The target is PilT, a twitching motility protein. Its binding site combines helices, a short strand and nearby loops, offering both hydrophobic side chains and polar backbone groups.

Target sequence: MVQILAGEKGVGKTKRLIAMANEASKEAKGCVVFIDDDNSRMYDLHYSVRFVDTPKFIMESPQVFKGFVCGILSQNNDIEKVYIDGLNYIMEKINNSEFTEFICQLNDISKETETDFTMIISRKQEELPSEIHPYIIS

The starting design is a helical minibinder of 63 residues: QITLSDAIEEVEEELEEVAEEMEEYIEENGFDAAGAGVFFVQYADLTDQLRLLKQELKEEEKQ

Structure prediction before any mutation:
């Protein structure tokens, strides 16, 4: 399953994502991973959540980021849930068609690996392609 | 000296080295090559280790 937290910066999405990850870590039978390019809020994560700080070159391309995620998943079959912040840099580089393809590819990975993805997209819902609106949660 | 600050610095240096090796590997071999996964896991483990060290340092500063 793919889920998107959409909205402008400063509306509390990171705090909400951290809360979701912490709650999931209490109920998960497997591993919960939190991926971010900014570690300013990492101390709010429960110790059982695995934190991954991504290097900048990984966040420059959706294809490289996808490869990074797939590589981590292939090495650990116990990963149930992945929470992703820090996609702003990728979003600045791609158009709506490329973004839709990226989400569709993550959805395919989610089905193949039985892994749930929840990610922050720092755009208003109305600014996002209609094709990805079914993934948006509020 | 073997302080938490020294340990953090050592992990930060190792992260930089792994990131450079990972970037070079990907440029030459692609991100879907079998060896890329090894670098991704190594990098991920170091970032989690660094977080835990920094958390421990923050707790010491409260004392």

Every structure and change in binding here comes from a computer's assessment of predicted interfaces, not from measurement. Each mutant is built on and compared with the template, the best design so far. The starting design has no reliable placement on the target, so its contacts are unknown.

## Mutant 1

Problem: What does F40L do, replacing an aromatic ring in the binder's second helix with a smaller side chain?

Solution: The calculation disfavors it. The binder still lacks a reliable placement, so no contacts explain why.

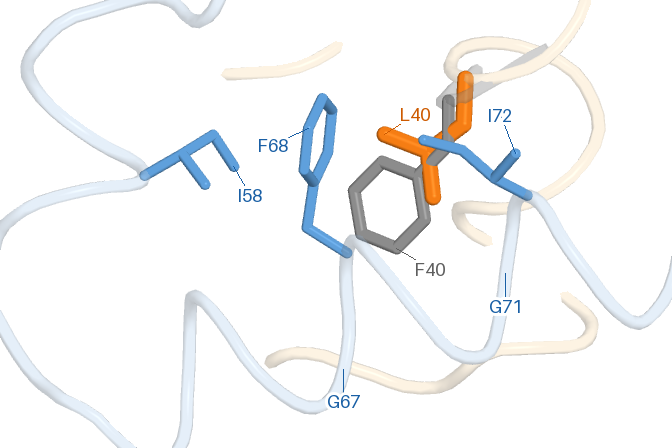
F40L, with the old side chain gray, the new one orange, and target residues including I58, F68 and I72 blue. In every panel, a dashed line is a polar contact in that particular model; a bond that most other predictions lack is treated as absent in the text.

## Mutant 2

Problem: How does F31Q/A44K fare, making the binder's loop more polar and adding a charge to its second helix?

Solution: The pair is predicted to weaken binding. The complex remains uncertain, and either mutation could be responsible.

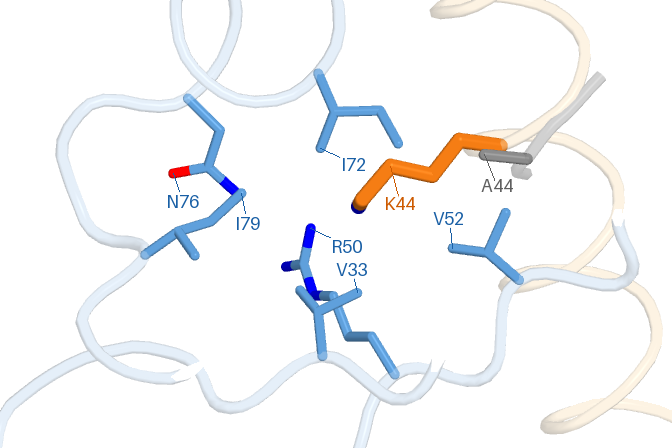
A44K, with target residues including R50, V52 and I72.

## Mutant 3

Problem: What if D48Y/K54I replaces two charges on the second helix with largely hydrophobic side chains?

Solution: This is expected to reduce affinity. There is no dependable interface from which to read a cause.

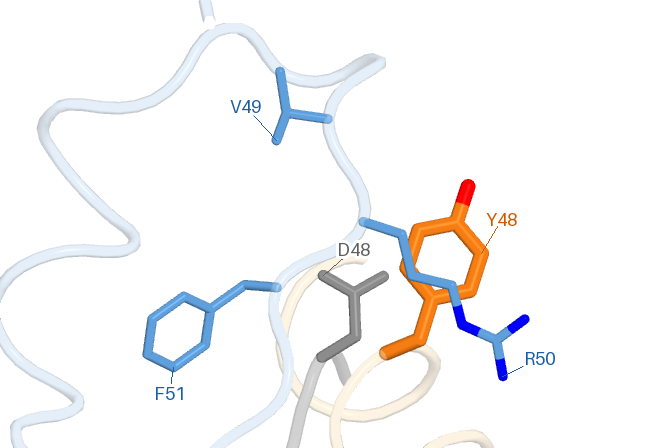
D48Y beside target V49, R50 and F51.

## Mutant 4

Problem: What does D48Y do alone?

Solution: It is disfavored by the calculation. The placement stays unresolved, but tyrosine here is evidently a liability even without K54I.

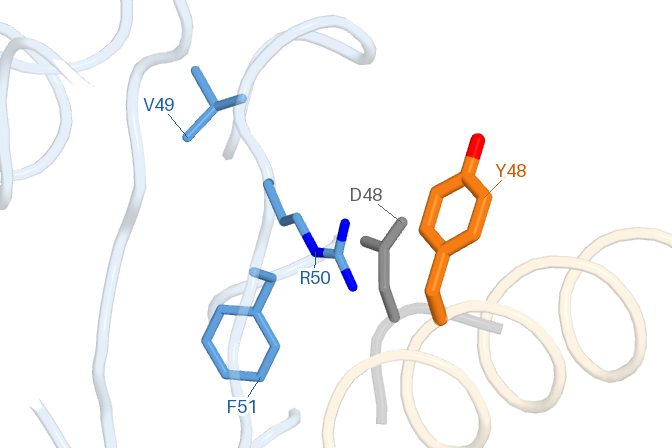
D48Y, shown with target V49, R50 and F51.

## Mutant 5

Problem: I26V/D48N trims a side chain on the first helix and turns an acid on the second into an amide. What follows?

Solution: The pair is predicted to strengthen binding and becomes the template. An interface now emerges, with binder V26 against target F57. Binder N48 lies against target R50 and hydrogen-bonds to the backbone of target F51 through both its side chain and its backbone. An amide can donate a hydrogen bond where aspartate cannot, which may suit this strand, though V26 could share the credit.

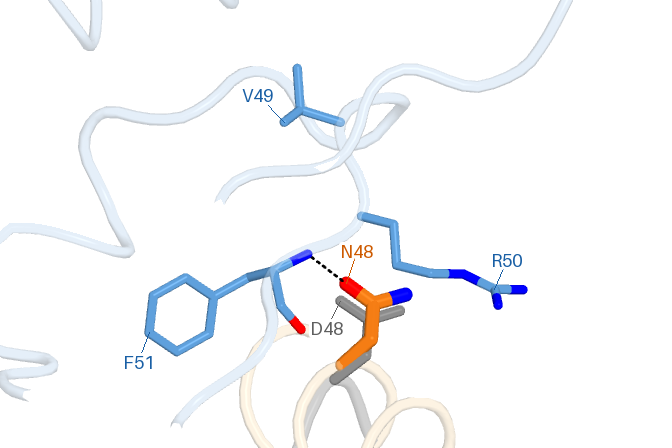
D48N next to target V49, R50 and F51.

## Mutant 6

Problem: Binder A34 grazes target Q75, while binder N48 bonds to the target strand. How does A34R/N48F compare?

Solution: The calculation strongly disfavors it, and the binder loses its defined placement. Phenylalanine cannot make the amide's hydrogen bond, a plausible cause, although A34R is not tested separately.

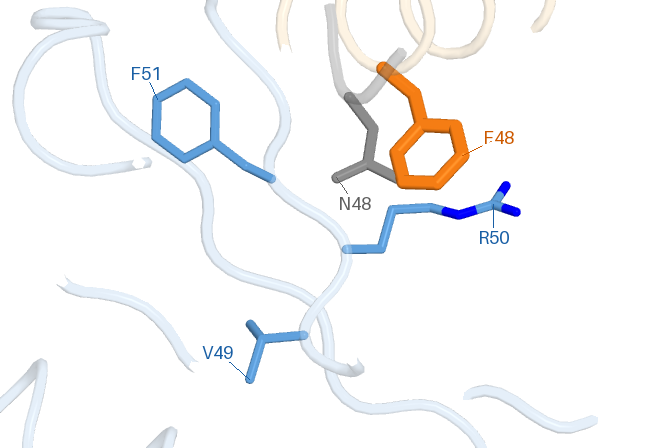
N48F with target V49, R50 and F51.

## Mutant 7

Problem: Binder G37 brushes target G71 and Q75, and binder A44 rests on target V52. What does enlarging both with G37H/A44L do?

Solution: It is expected to reduce affinity sharply. No trustworthy complex results. Either larger side chain may hold the second helix away from the target.

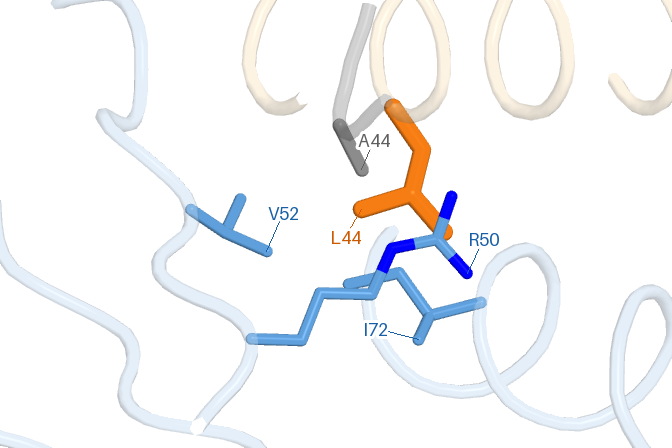
A44L among target R50, V52 and I72.

## Mutant 8

Problem: Binder R51 hydrogen-bonds to the backbone of target M42, L45, H46 and V49, and leans on target M42, L45 and F51. What happens with R51K?

Solution: The calculation favors it, making it the template. Lysine keeps that packing and bonds to the backbone of target H46, Y47 and V49. Binder Q55 gains a bond to the backbone of target M42 while losing contact with target Y43. Lysine's compact charged tip may fit this loop's carbonyls better.

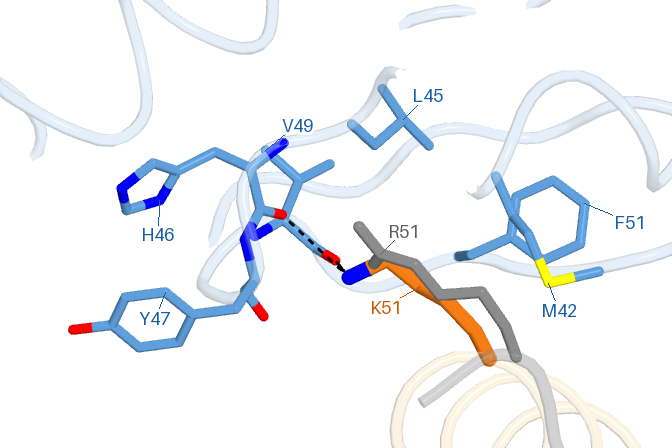
R51K with target M42, L45, H46, Y47, V49 and F51.

## Mutant 9

Problem: Binder E23 sits against target F57, and binder G37 just reaches target G71. What comes of E23Y/G37L?

Solution: Binding is predicted to weaken, and the placement becomes uncertain. Crowding by leucine is one possibility, but the tyrosine may also contribute.

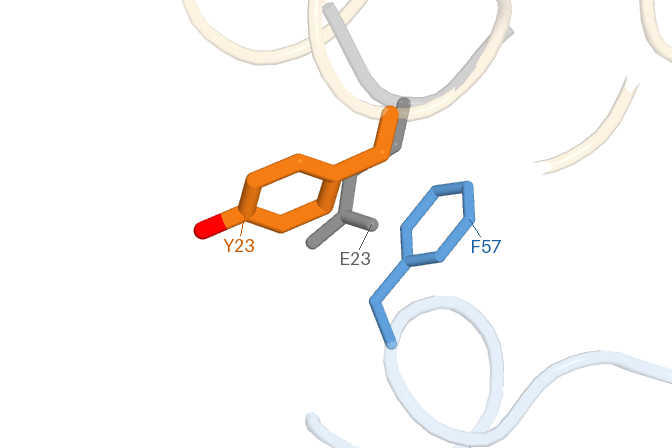
E23Y beside target F57.

## Mutant 10

Problem: Binder G37 skims target G71, while binder K51 bonds to the target loop. How does G37L/K51L fare?

Solution: It is heavily disfavored by the calculation, with no reliable interface. Leucine cannot replace lysine's hydrogen bonds, which probably compounds any crowding at binder position 37.

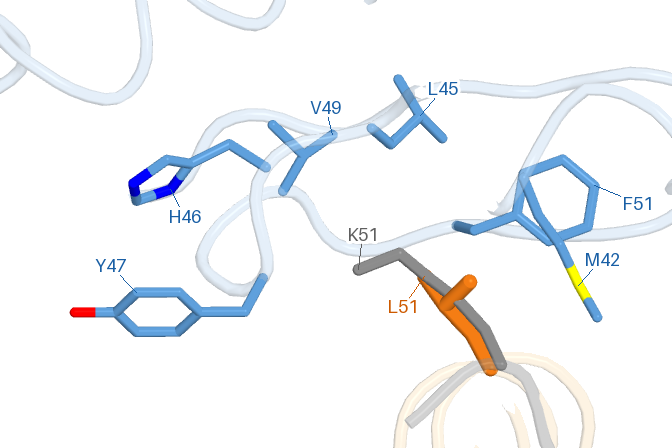
K51L with target residues including H46, Y47 and V49.

## Mutant 11

Problem: Binder F40 nestles against target I58, G67 and F68, and binder K54 lies along target M42 and Y43. What does F40I/K54D do?

Solution: The pair is predicted to weaken binding greatly, leaving the complex unresolved. Both replacements are shorter, so either may fall short of the surface its predecessor covers.

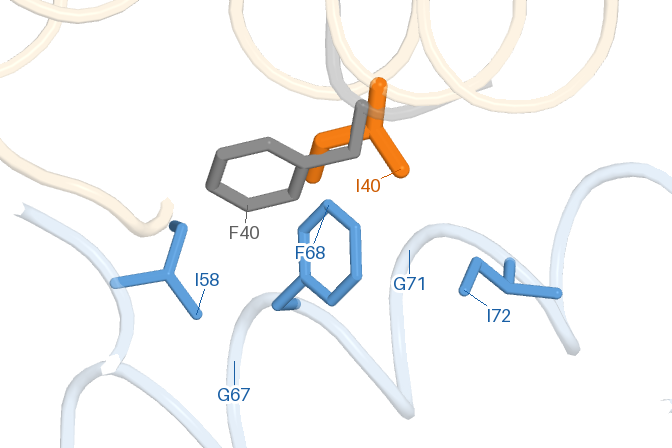
F40I with target residues including I58, G67 and F68.

## Mutant 12

Problem: Binder E23 contacts target F57, and the binder's own Y43 contacts target P55 and F68. What about E23N/Y43V?

Solution: A large reduction in affinity is expected, and the binder has no clear placement. Valine probably cannot span the space the ring fills, though E23N may matter too.

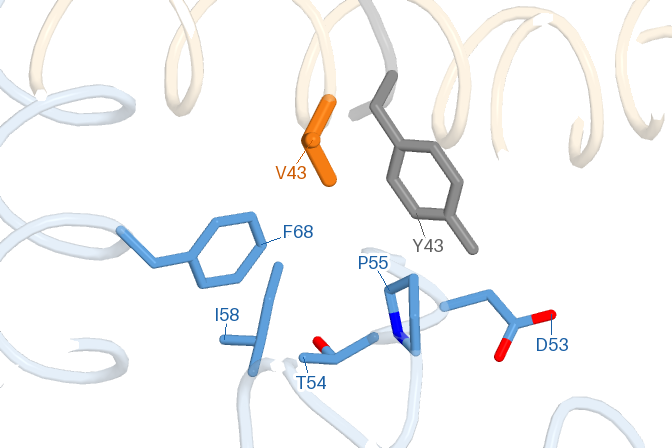
Y43V with target residues including D53, P55 and F68.

## Mutant 13

Problem: Binder F40 covers the patch around target F68, and binder K51 engages the target loop. How does F40Y/K51Y turn out?

Solution: The calculation disfavors it by a wide margin and yields no dependable contacts. One tyrosine may bury a hydroxyl in a nonpolar patch, while the other removes a charge suited to backbone carbonyls. Their effects cannot be separated.

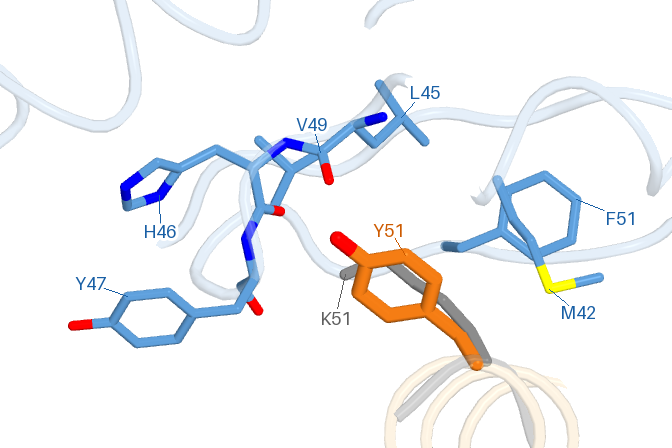
K51Y laid onto the template's pose, with target residues including M42, H46 and V49.

## Mutant 14

Problem: Binder V41 touches target Q75. Binder T47 rests on target D53 and bonds to the backbone of target F51 and D53. What does shrinking both with V41G/T47S do?

Solution: It is expected to enhance affinity greatly, and becomes the template. Binder G41 only grazes target Q75, while binder S47 keeps the backbone bonds and now rests on target V52. Binder F40 gains contact with target G71, and binder Y43 meets target D53 and bonds to its backbone. Less bulk at one or both positions may let the helix settle closer.

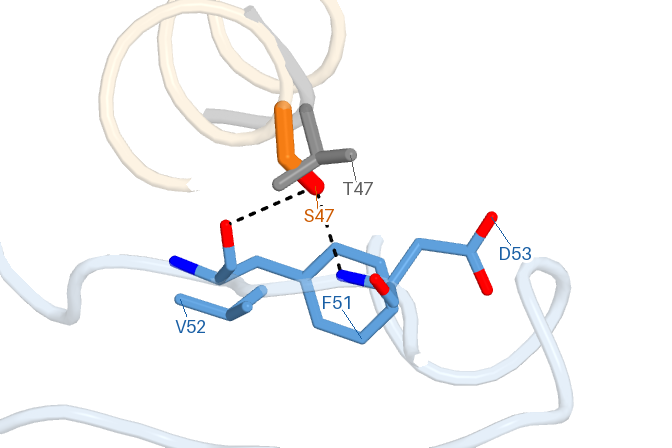
T47S alongside target F51, V52 and D53.

## Mutant 15

Problem: Binder F31 lies on target Q63 and V64, and binder G37 brushes target G71 and Q75. What is the effect of F31P/G37A?

Solution: Binding is predicted to strengthen, so both mutations join the template. Binder P31 retains contact with target V64 and binder A37 sits against target G71, although binder Y43 loses its bond to the backbone of target D53. Alanine may fill a gap too small for leucine or histidine, and proline may stiffen the loop. Neither is tested alone.

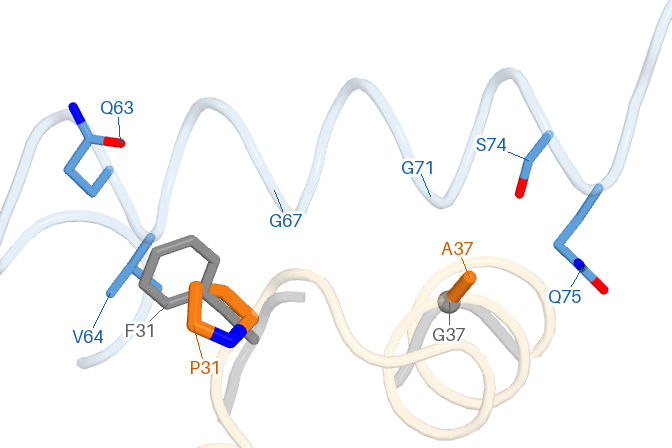
F31P/G37A with target residues including Q63, V64, G71 and Q75.

## Mutant 16

Problem: Binder A19 scarcely reaches target F57, while binder V26 rests against it. How does A19L/V26L compare?

Solution: The calculation disfavors it. Both leucines contact target F57, and binder L19 also reaches target P55. Binder Y43 shifts its hydrogen bond from the side chain of target D53 to its backbone. The contacts do not clearly explain the result.

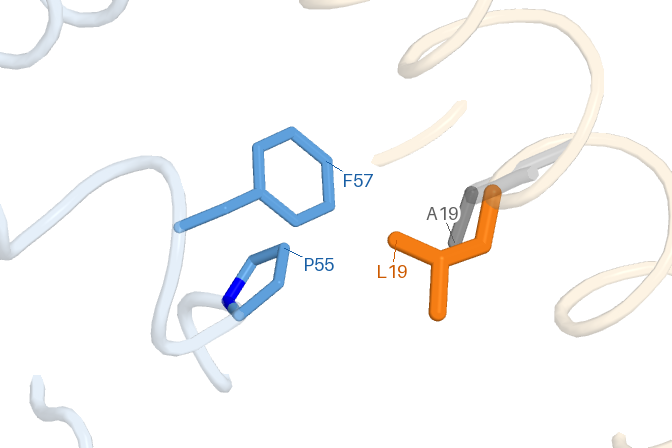
A19L near target P55 and F57.

## Mutant 17

Problem: Binder D32 and V38 make glancing contact with target G67 and Q75, respectively. What does D32F/V38K do?

Solution: Predicted binding is about the same, so the template stays. Binder F32 lies against target K66 and G67, and binder K38 still only skims target Q75. These positions may be too peripheral to matter much.

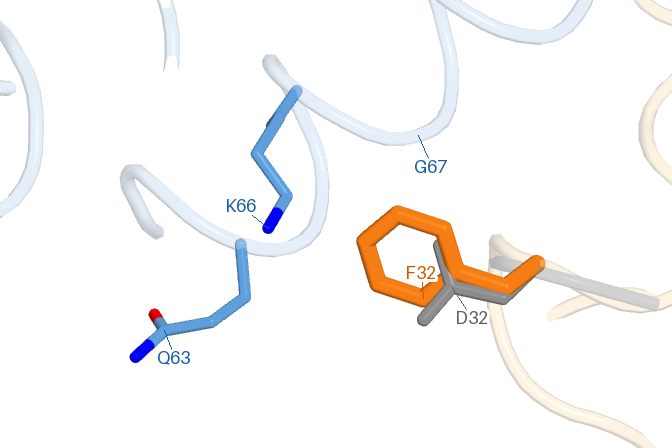
D32F with target Q63, K66 and G67.

## Mutant 18

Problem: Binder E23 touches target F57. Binder Y43 hydrogen-bonds to target D53 and contacts target P55 and F68. What follows from E23K/Y43F?

Solution: Affinity is expected to hold roughly steady, and the template is kept. Binder K23 still meets target F57, and binder F43 contacts target D53, P55 and F68. Binder F40 loses target G71, and binder S47 loses its bond to target F51. The ring at binder position 43 appears more important than its hydroxyl.

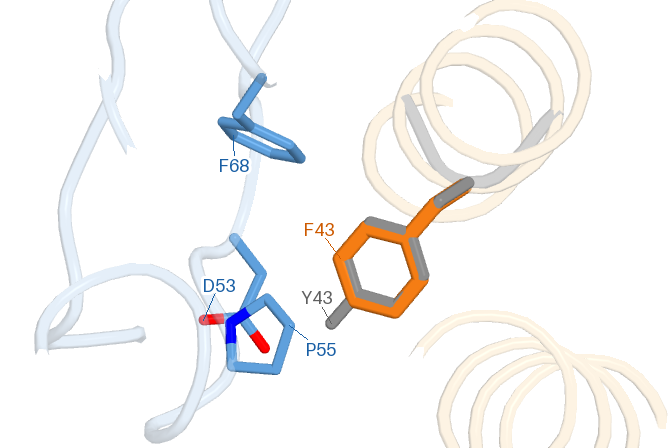
Y43F among target D53, P55 and F68.

## Mutant 19

Problem: With binder E23 against target F57 and binder V38 grazing target Q75, what does E23K/V38K do?

Solution: The calculation has no real preference, leaving the template in place. Both lysines keep those contacts. Binder Y43 switches its bond to the backbone of target D53, and binder A44 loses target V52. Both mutated positions seem to tolerate positive charge.

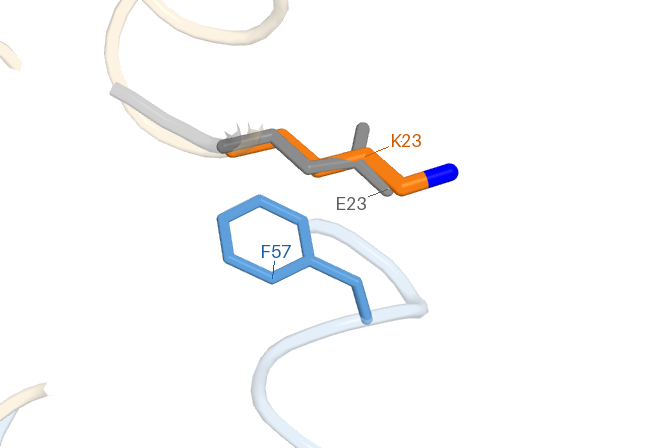
E23K beside target F57.

## What this target wants

The best design is mutant 15, carrying I26V/F31P/G37A/V41G/T47S/D48N/R51K. The calculation strongly favors it over the start, and its interface is predicted with confidence.

Final sequence: QITLSDAIEEVEEELEEVAEEMEEYVEENGPDAAGAAVFFGQYADLSNQLKLLKQELKEEEKQ

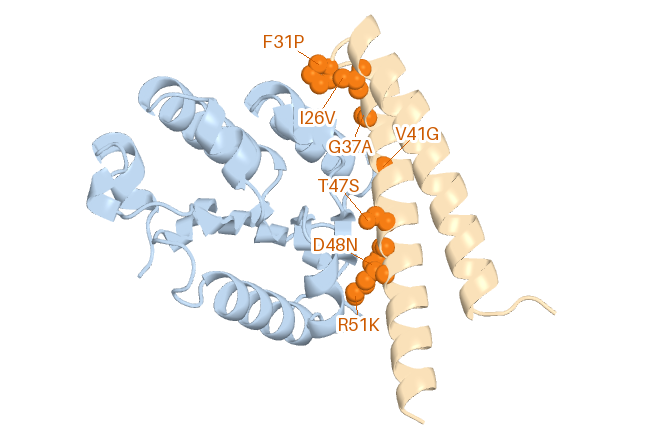
The final complex, with the target pale blue, the binder pale orange and side chains that differ from the start as orange spheres.

The predictions favor a binder whose second helix lies close to the target. Aromatic rings at binder positions 40 and 43 cover the patch around target P55, I58 and F68, with small residues at binder positions 37, 41 and 44 apparently allowing the close approach. Binder M22, E23 and V26 gather around target F57, and binder P31 meets target V64.

The favored polar contacts mostly involve target backbone. Binder S47 and N48 offer short hydrogen-bonding side chains to the strand at target F51 and D53, while binder K51 and Q55 bond to the stretch from target M42 to V49. Binder D45 adds a salt bridge to target R50.

The predictions argue against bulk at binder positions 37 and 44, aromatics at 48, replacing phenylalanine at 40, and losing the ring at 43 or the positive charge at 51. Most of these warnings rest on paired mutations, with only F40L and D48Y disfavored on their own. Extra hydrophobic contact at the rim brings no predicted gain.